Computed redesign of a 74-residue minibinder against a bacterial host attachment protein

The binder covered a mixed surface on the bacterial host attachment protein: a greasy strand edge with an acidic residue in it, an adjoining helix that offers an arginine, a loop carrying a lysine and a glutamate, and the oily tail of the chain. The binder met this surface with two helices and a pair of strands. Both the structures and the verdicts below are computed predictions, not measured affinities, so whether any of these designs binds is unknown.

Target sequence: MADAKLWILVGNASRARLFATDAKAEADWSLVEEFHHDESRAKSEFLRDQPDNPNAGTLHGPPGENEPQGRRELEHERFARELSGVLDRGHDRHAFDKLVIAAPPEFLGRLRKALSTRVRQRVLLDVGSDYSTVPARDLPERVPLL

Starting binder, the first reference: SLVARRRRLLARLSRLNGVVFYFYPSADGDEYISVEGPGPDDDEDPFAALDEDVLAAYFAENEDFFERLERRAA

A model of the two together, with the target as the first chain:
Amino acid sequence: MADAKLWILVGNASRARLFATDAKAEADWSLVEEFHHDESRAKSEFLRDQPDNPNAGTLHGPPGENEPQGRRELEHERFARELSGVLDRGHDRHAFDKLVIAAPPEFLGRLRKALSTRVRQRVLLDVGSDYSTVPARDLPERVPLL
Amino acid sequence: SLVARRRRLLARLSRLNGVVFYFYPSADGDEYISVEGPGPDDDEDPFAALDEDVLAAYFAENEDFFERLERRAA
Repeated sequence: MADAKLWILVGNASRARLFATDAKAEADWSLVEEFHHDESRAKSEFLRDQPDNPNAGTLHGPPGENEPQGRRELEHERFARELSGVLDRGHDRHAFDKLVIAAPPEFLGRLRKALSTRVRQRVLLDVGSDYSTVPARDLPERVPLL
Repeated sequence: SLVARRRRLLARLSRLNGVVFYFYPSADGDEYISVEGPGPDDDEDPFAALDEDVLAAYFAENEDFFERLERRAA
């Protein structure tokens, strides 16, 4: 019998990595896809991560500093919906039988609200931690119970 | 009892800081019960407060995973 297929989504409100492995086996995790949603990050956080930052006040087009606080929350919600769509399509293709999600609690809550019932029922467990900076080869040791 | 054994196994193997488990009492609901795993120095079983029916459903939905955990612990 083939082991149940497991997907592992590791991310936060700005980026995520999706891995595949077997639920019963100790196989290495295979990277399926990476996601970035730079609009979810705070303006200062985005500028800090830019490799070329010669003038923080000289951006293309109008400045975005008057954006309401709700703009960032809306982008977090949009990213959660994007990831939910990926998981829905994966479920429809029979790409996984079980799912593990590791993300900070606030984003994990958003993602769970965006998941279809069919995908939610596949979630084996949630980990309320941000492992986005952990190298992929270290994740199997760092993520609990996997 | 299998449920009690798996509950104790889960508590023992989840002695890590910052790990939170989310249990759904209804398969069709968005409501959940969150349980923080015990810290590395805690002897508590935080899952003991969960309704046994909630635990049983969780273990049944994830049978392959718990069979794997039991093999690793053996």

In the starting model, binder Tyr58 and Phe65 on the second helix lay against target Leu124. Tyr22 and Tyr24 on the first strand faced target Asp126 and Arg112, and Arg68 reached the loop at target Lys24. Each candidate below was compared with the reference standing at that point.

The first candidate combined Ser14→Ala, Val20→Ile and Tyr24→Ala. Ser14 and Val20 made only slight contact with the target, whereas Tyr24 hydrogen-bonded to target Arg112 and lay against it. The modelled interface deteriorated, and the reference stood. The new contacts could not be read with confidence, but alanine has neither the ring nor the hydroxyl that met Arg112, which may have contributed.

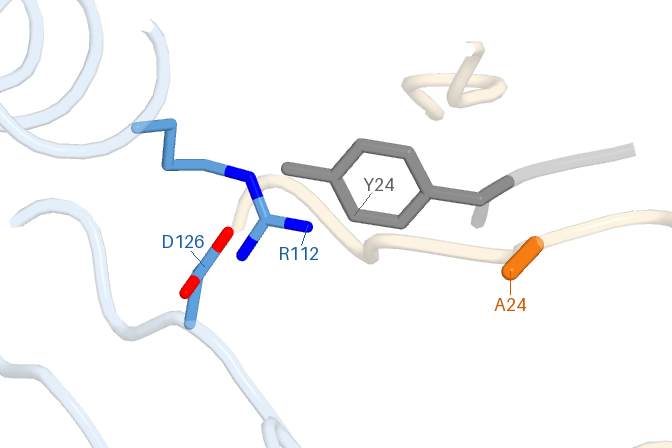
Close-up of Tyr24→Ala near target Arg112 and Asp126, with the old side chain gray, the new one orange and target residues blue. These views use one predicted model apiece and draw its polar contacts as dashes; the text follows the consensus of the predictions, so the two can differ.

The next candidate carried Gly18→Glu and Arg68→Glu. The backbone of Gly18 hydrogen-bonded to target Ser129, while the Arg68 side chain lay on target Lys24 and hydrogen-bonded to the backbone of Leu146. This pair was predicted to impair binding, and the reference was kept. No reliable pose emerged. Glutamate at 68 could in principle attract Lys24, so charge alone does not explain the result.

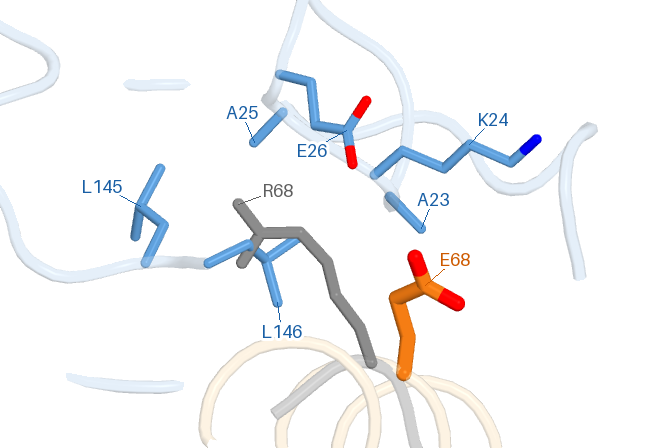
Close-up of Arg68→Glu beside target Lys24, Glu26, Leu145 and Leu146.

Tyr58→Phe, Glu61→Asp and Arg68→Phe came together in the following candidate. The Tyr58 side chain hydrogen-bonded to the backbone of target Leu124 and packed on that residue, Glu61 grazed target Lys98 and Gln121, and Arg68 held its place over Lys24. By the model, this candidate was less likely to bind, and it was set aside. Its placement was uncertain, though phenylalanine keeps the ring of tyrosine and lacks only the hydroxyl, so a lost hydrogen bond at 58 is one plausible factor.

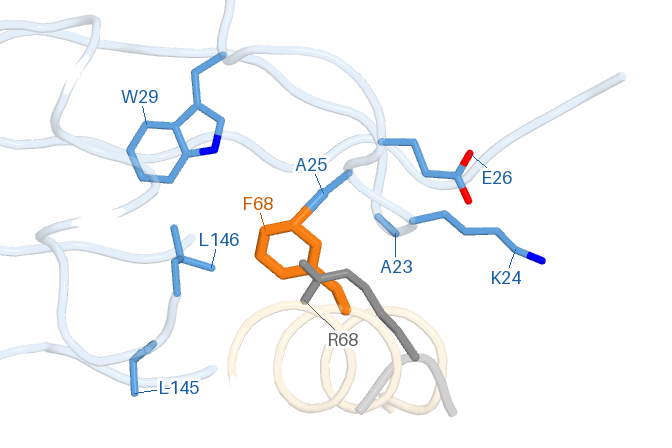
Close-up of Arg68→Phe near target Lys24, Glu26, Trp29 and Leu146.

Another candidate joined Tyr22→Arg, Asp28→Glu and Tyr58→Pro. Tyr22 packed on target Leu108 and Asp126, Asp28 brushed Thr117, and Tyr58 made its hydrogen bond to the Leu124 backbone. Predicted affinity decreased sharply, leaving the reference in place. The pose was not trustworthy. Proline has no hydroxyl with which to replace the tyrosine's bond, a likely part of the loss.

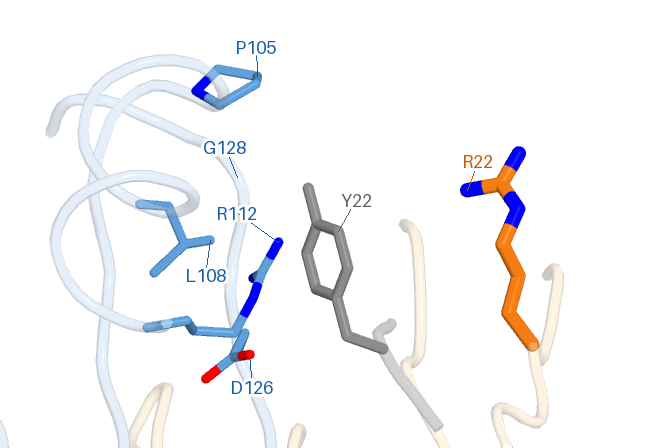
Close-up of Tyr22→Arg, laid onto the earlier pose, near target Leu108, Arg112 and Asp126.

Tyr58→Met and Arg68→Val formed the next pair, altering the contacts with the Leu124 backbone and with Lys24 and the Leu146 backbone. The change was predicted to destabilize the complex strongly, so it was not carried forward. The model settled on no clear arrangement. Neither new side chain can form a hydrogen bond like the one it replaced, which may explain some of the drop.

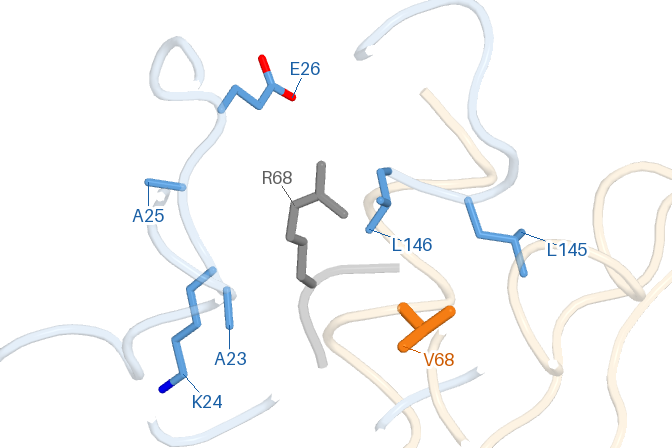
Close-up of Arg68→Val, laid onto the earlier pose, near target Lys24, Leu145 and Leu146.

Then Tyr22→His was tried with Arg68→Tyr. Tyr22 lay on target Leu108 and Asp126, and Arg68 again covered Lys24. The modelled interface deteriorated, and the reference was unchanged. With no dependable pose, the cause stayed open; histidine is smaller and more polar than tyrosine and may have covered Leu108 less well.

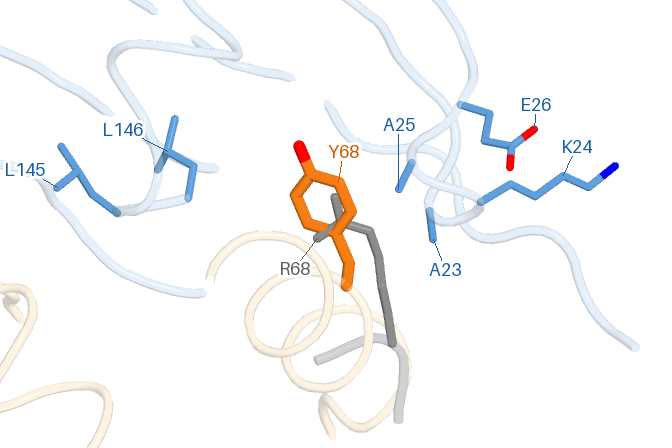
Close-up of Arg68→Tyr near target Lys24, Glu26, Leu145 and Leu146.

Leu16→Phe, Phe21→Leu and Phe65→Asn made up the following candidate. Leu16 had no lasting contact with the target, Phe21 packed on target Leu145, and Phe65 sat among Leu124, Leu125 and Leu145. Binding was predicted to be severely impaired, and the candidate was dropped. The new contacts were unclear, but a polar asparagine is probably a poor match for three leucines.

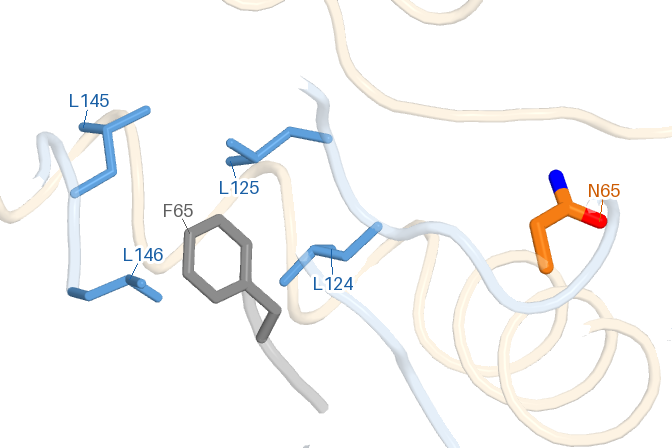
Close-up of Phe65→Asn, laid onto the earlier pose, near target Leu124, Leu125, Leu145 and Leu146.

The next candidate held Glu36→Arg, Glu61→Asp and Arg68→Gly. Glu36 made no lasting contact, Glu61 only grazed target Lys98 and Gln121, and Arg68 covered Lys24 and bonded to the Leu146 backbone. The modelled interface improved greatly, and all three substitutions entered the reference. Gly68 touched Lys24 and Glu26 only lightly, while Asn62 now packed on Lys98, the Phe65 backbone bonded to that of Ala23, and Arg72 hydrogen-bonded to the Lys24 backbone. Removing a bulky side chain at 68 may have let the helix sit closer, but the three substitutions were not separated.

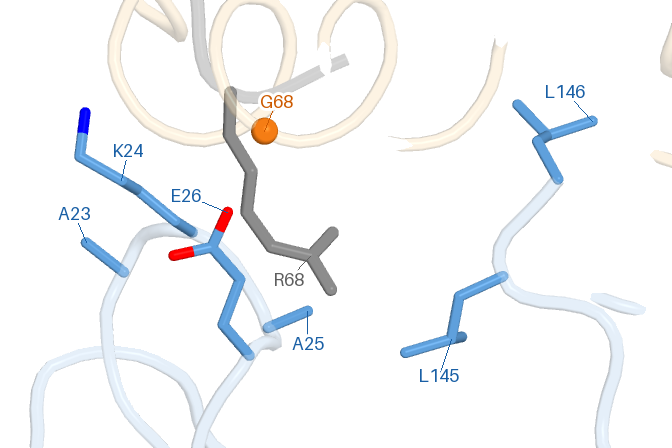
Close-up of Arg68→Gly near target Lys24, Glu26, Leu145 and Leu146.

Against this reference came Ser14→Ala, Glu67→Arg and Leu69→Phe. Ser14 was free of the target, Glu67 formed a salt bridge with target Lys24, and Leu69 lightly touched Leu145. By the model, the candidate was far less likely to bind, and the reference held. Its pose was unresolved. Arginine at 67 would set a positive charge near Lys24, a probable source of repulsion.

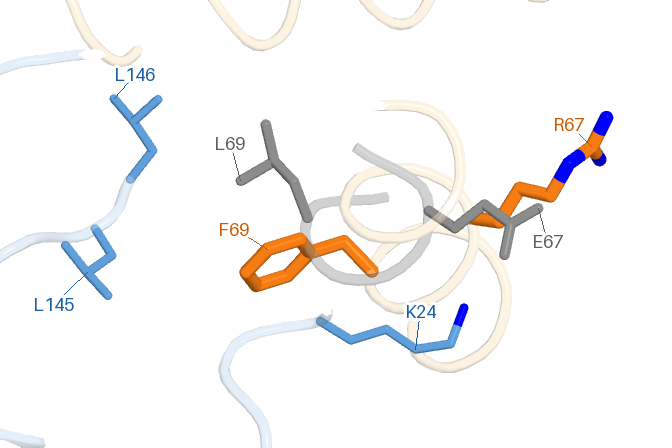
Close-up of Leu69→Phe and Glu67→Arg, laid onto the earlier pose, near target Lys24, Leu145 and Leu146.

Asn17→Arg and Asp30→Asn followed. Asn17 packed on target Pro144, and Asp30 formed a salt bridge with target Arg120. Predicted affinity decreased by a wide margin, and neither substitution was kept. Arg17 lost its hold on the target and Asn30 merely grazed Arg120, as might be expected once the negative charge was gone. Arg12 gained packing on Leu146 and Leu16 on Pro144, but Tyr24 and Phe65 both left Leu125.

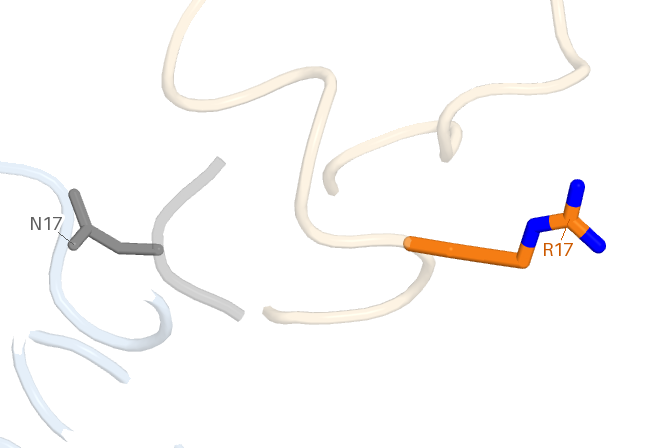
Close-up of Asn17→Arg, with the old binder laid onto the new pose and no target residue close enough to be drawn.

A further candidate paired Asn17→Leu with Tyr58→Ile, at the positions that met target Pro144 and the Leu124 backbone. It was predicted to destabilize the complex markedly, and the reference remained. No firm pose was available. Isoleucine cannot make the side-chain hydrogen bond of Tyr58, which may have mattered more than any added grease at 17.

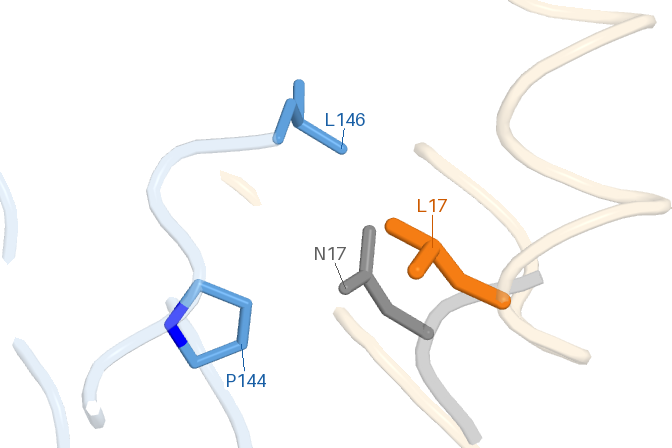
Close-up of Asn17→Leu, laid onto the earlier pose, near target Pro144 and Leu146.

Three tyrosines came next: Asn17→Tyr, Leu69→Tyr and Arg71→Tyr. Asn17 packed on Pro144, Leu69 skimmed Leu145, and Arg71 formed a salt bridge with target Glu26 despite lying near the like-charged Lys24. The modelled interface deteriorated heavily, and the candidate was discarded. The model left the new contacts undefined, but uncharged tyrosine could not have kept the salt bridge to Glu26.

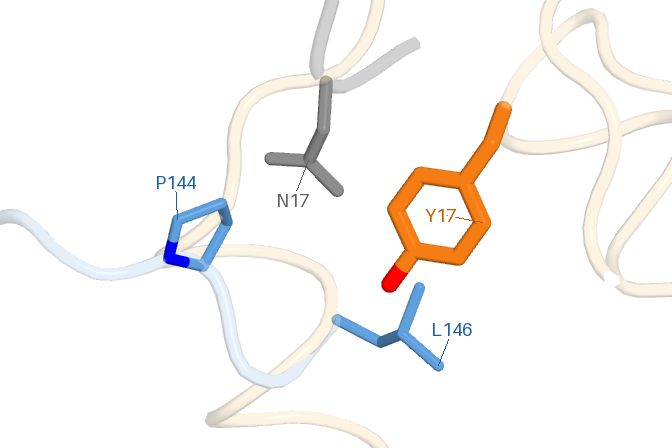
Close-up of Asn17→Tyr, laid onto the earlier pose, near target Pro144 and Leu146.

Phe21→Trp, Asp28→Glu and Asn62→Ser were then combined. Phe21 packed on target Leu125, Val127 and Pro144, Asp28 brushed Gln121, and Asn62 hydrogen-bonded to Lys98 while packing on it and on Leu124. Binding was predicted to be badly impaired, and the reference stayed. Trp21 kept Leu125 and gained Leu145 but lost Val127 and Pro144, and Ser62 kept only Leu124. Serine's shorter side chain may no longer have reached Lys98. Tyr24 also lost its packing on Val123 and Leu125, outweighing small gains elsewhere.

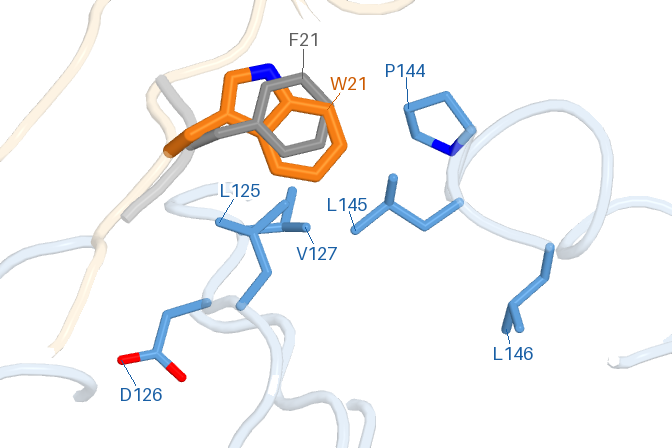
Close-up of Phe21→Trp near target Leu125, Val127, Pro144 and Leu145.

Leu13→Phe and Glu67→Pro made the next candidate. Leu13 had no lasting contact, and Glu67 held its salt bridge with Lys24. By the model, binding became much less likely, and the reference was retained. The binder shifted: Phe13 packed on Pro144 and Phe65 on Ala4, Ala23 and Lys98, yet Pro67 only skimmed Leu146. Proline carries no charge to pair with Lys24, a likely cost.

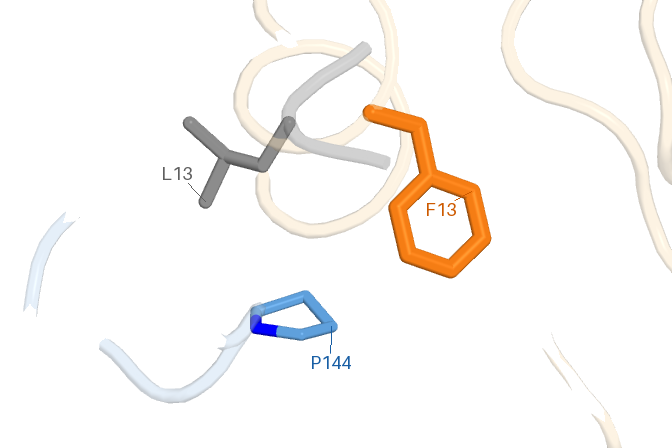
Close-up of Leu13→Phe near target Pro144, with the old binder laid onto the new pose.

Tyr22→Met, Tyr58→Val and Phe65→Leu were introduced together. Tyr22 packed on Leu108 and Asp126, Tyr58 bonded to the Leu124 backbone, and Phe65 packed on target Leu6, Leu124 and Leu125. Predicted affinity decreased greatly, and none was carried forward. The pose was again unsure. All three substitutions removed an aromatic ring, and that shared loss may have thinned the packing.

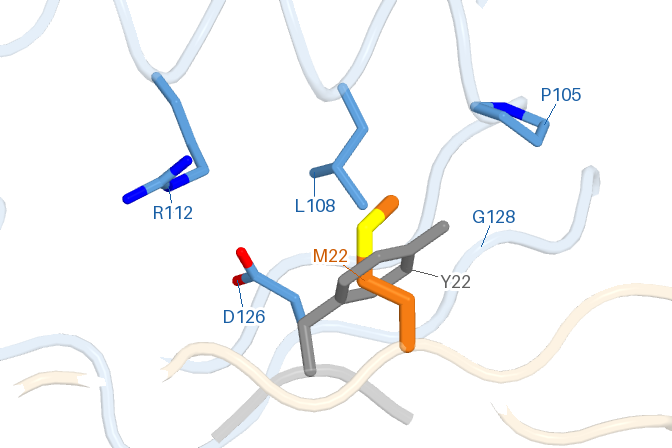
Close-up of Tyr22→Met near target Leu108, Arg112 and Asp126.

Asp30→Ser and Glu31→Gly formed the next candidate. Asp30 held its salt bridge with target Arg120, while Glu31 had no lasting contact. The pair was predicted to stabilize the complex, a plain gain, and both substitutions joined the reference. Ser30 barely met Gln121, and Gly31 lightly touched Val123 and Leu124. The binder shifted, bringing Tyr32 onto Arg112 and Leu124 and Leu10 onto Leu145, while Phe21 gave up Val127 and Pro144. The new packing by Tyr32 may have repaid the lost salt bridge, though the two substitutions were not tested apart.

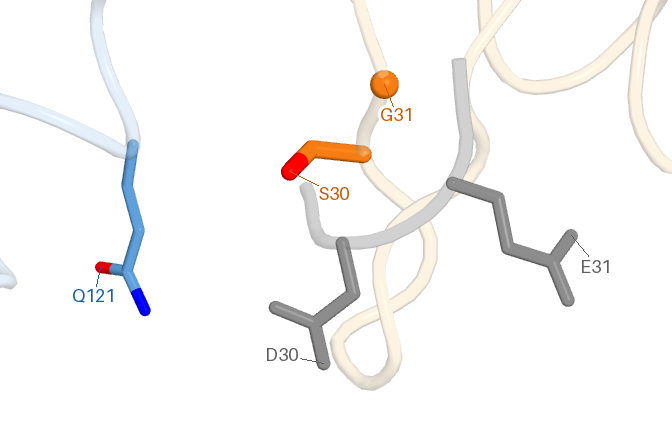
Close-up of Asp30→Ser and Glu31→Gly near target Gln121, with the old binder laid onto the new pose.

Tyr32→Phe, Ser34→Lys and Val35→Ile were then set on this strand. Tyr32 packed on target Arg112, Leu124 and Asp126, Ser34 hydrogen-bonded to Asp126, and Val35 packed on Val127 and Pro144. The modelled interface deteriorated, and the reference was unchanged. Phe32 kept its packing and Ile35 added Leu125 and Leu145, but Lys34 only packed on Asp126, and Arg36 lost its salt bridge there. Two positive side chains near one aspartate may have interfered with each other.

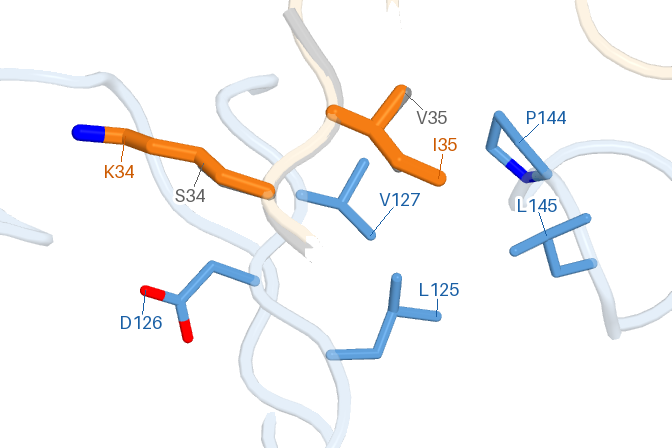
Close-up of Val35→Ile and Ser34→Lys near target Leu125, Asp126, Val127, Pro144 and Leu145.

The best design overall was therefore the starting binder with Asp30→Ser, Glu31→Gly, Glu36→Arg, Glu61→Asp and Arg68→Gly. Its modelled interface was confident and far better than the starting one.

Best design: SLVARRRRLLARLSRLNGVVFYFYPSADGSGYISVRGPGPDDDEDPFAALDEDVLAAYFADNEDFFEGLERRAA

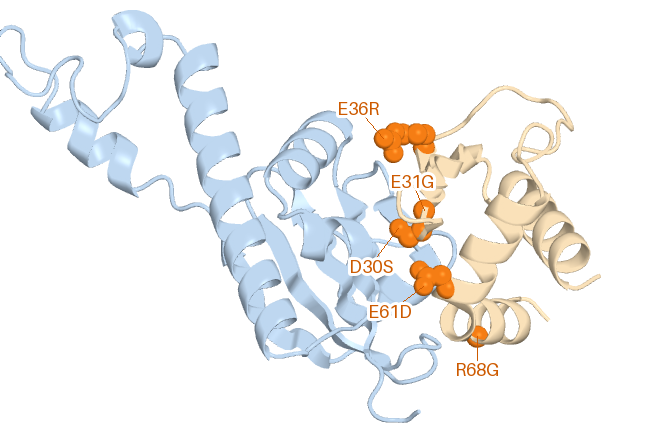
The whole complex, with the target pale blue, the binder pale orange and the side chains that differ from the start shown as orange spheres.

Taken together, the predictions favored a binder that matches each patch of this target in kind. Against the greasy patch of Leu6, Leu124, Leu145 and Leu146, they favored phenylalanine at 65; asparagine and leucine there both came with large losses. At 58 they favored tyrosine, whose side chain bonds to the Leu124 backbone: five replacements without a hydroxyl all fell in losing candidates, though always with other changes.

Around Lys24 and Glu26, the predictions favored glutamate at 67 and arginine at 71, each facing its opposite charge, with glycine at 68, where four larger side chains appeared only in losing combinations. Near Lys98, Asn62 and Asp61 supplied a hydrogen bond and a salt bridge. On the strand facing Asp126, the favored set was Tyr32, a small polar Ser34, Val35 and a single positive charge at Arg36.

The features to avoid were a positive charge at 67, a second one at 34, and the loss of polar partners for Lys98 and Asp126. Since every candidate changed several residues at once, these remain inferences about positions, not proven effects of single substitutions.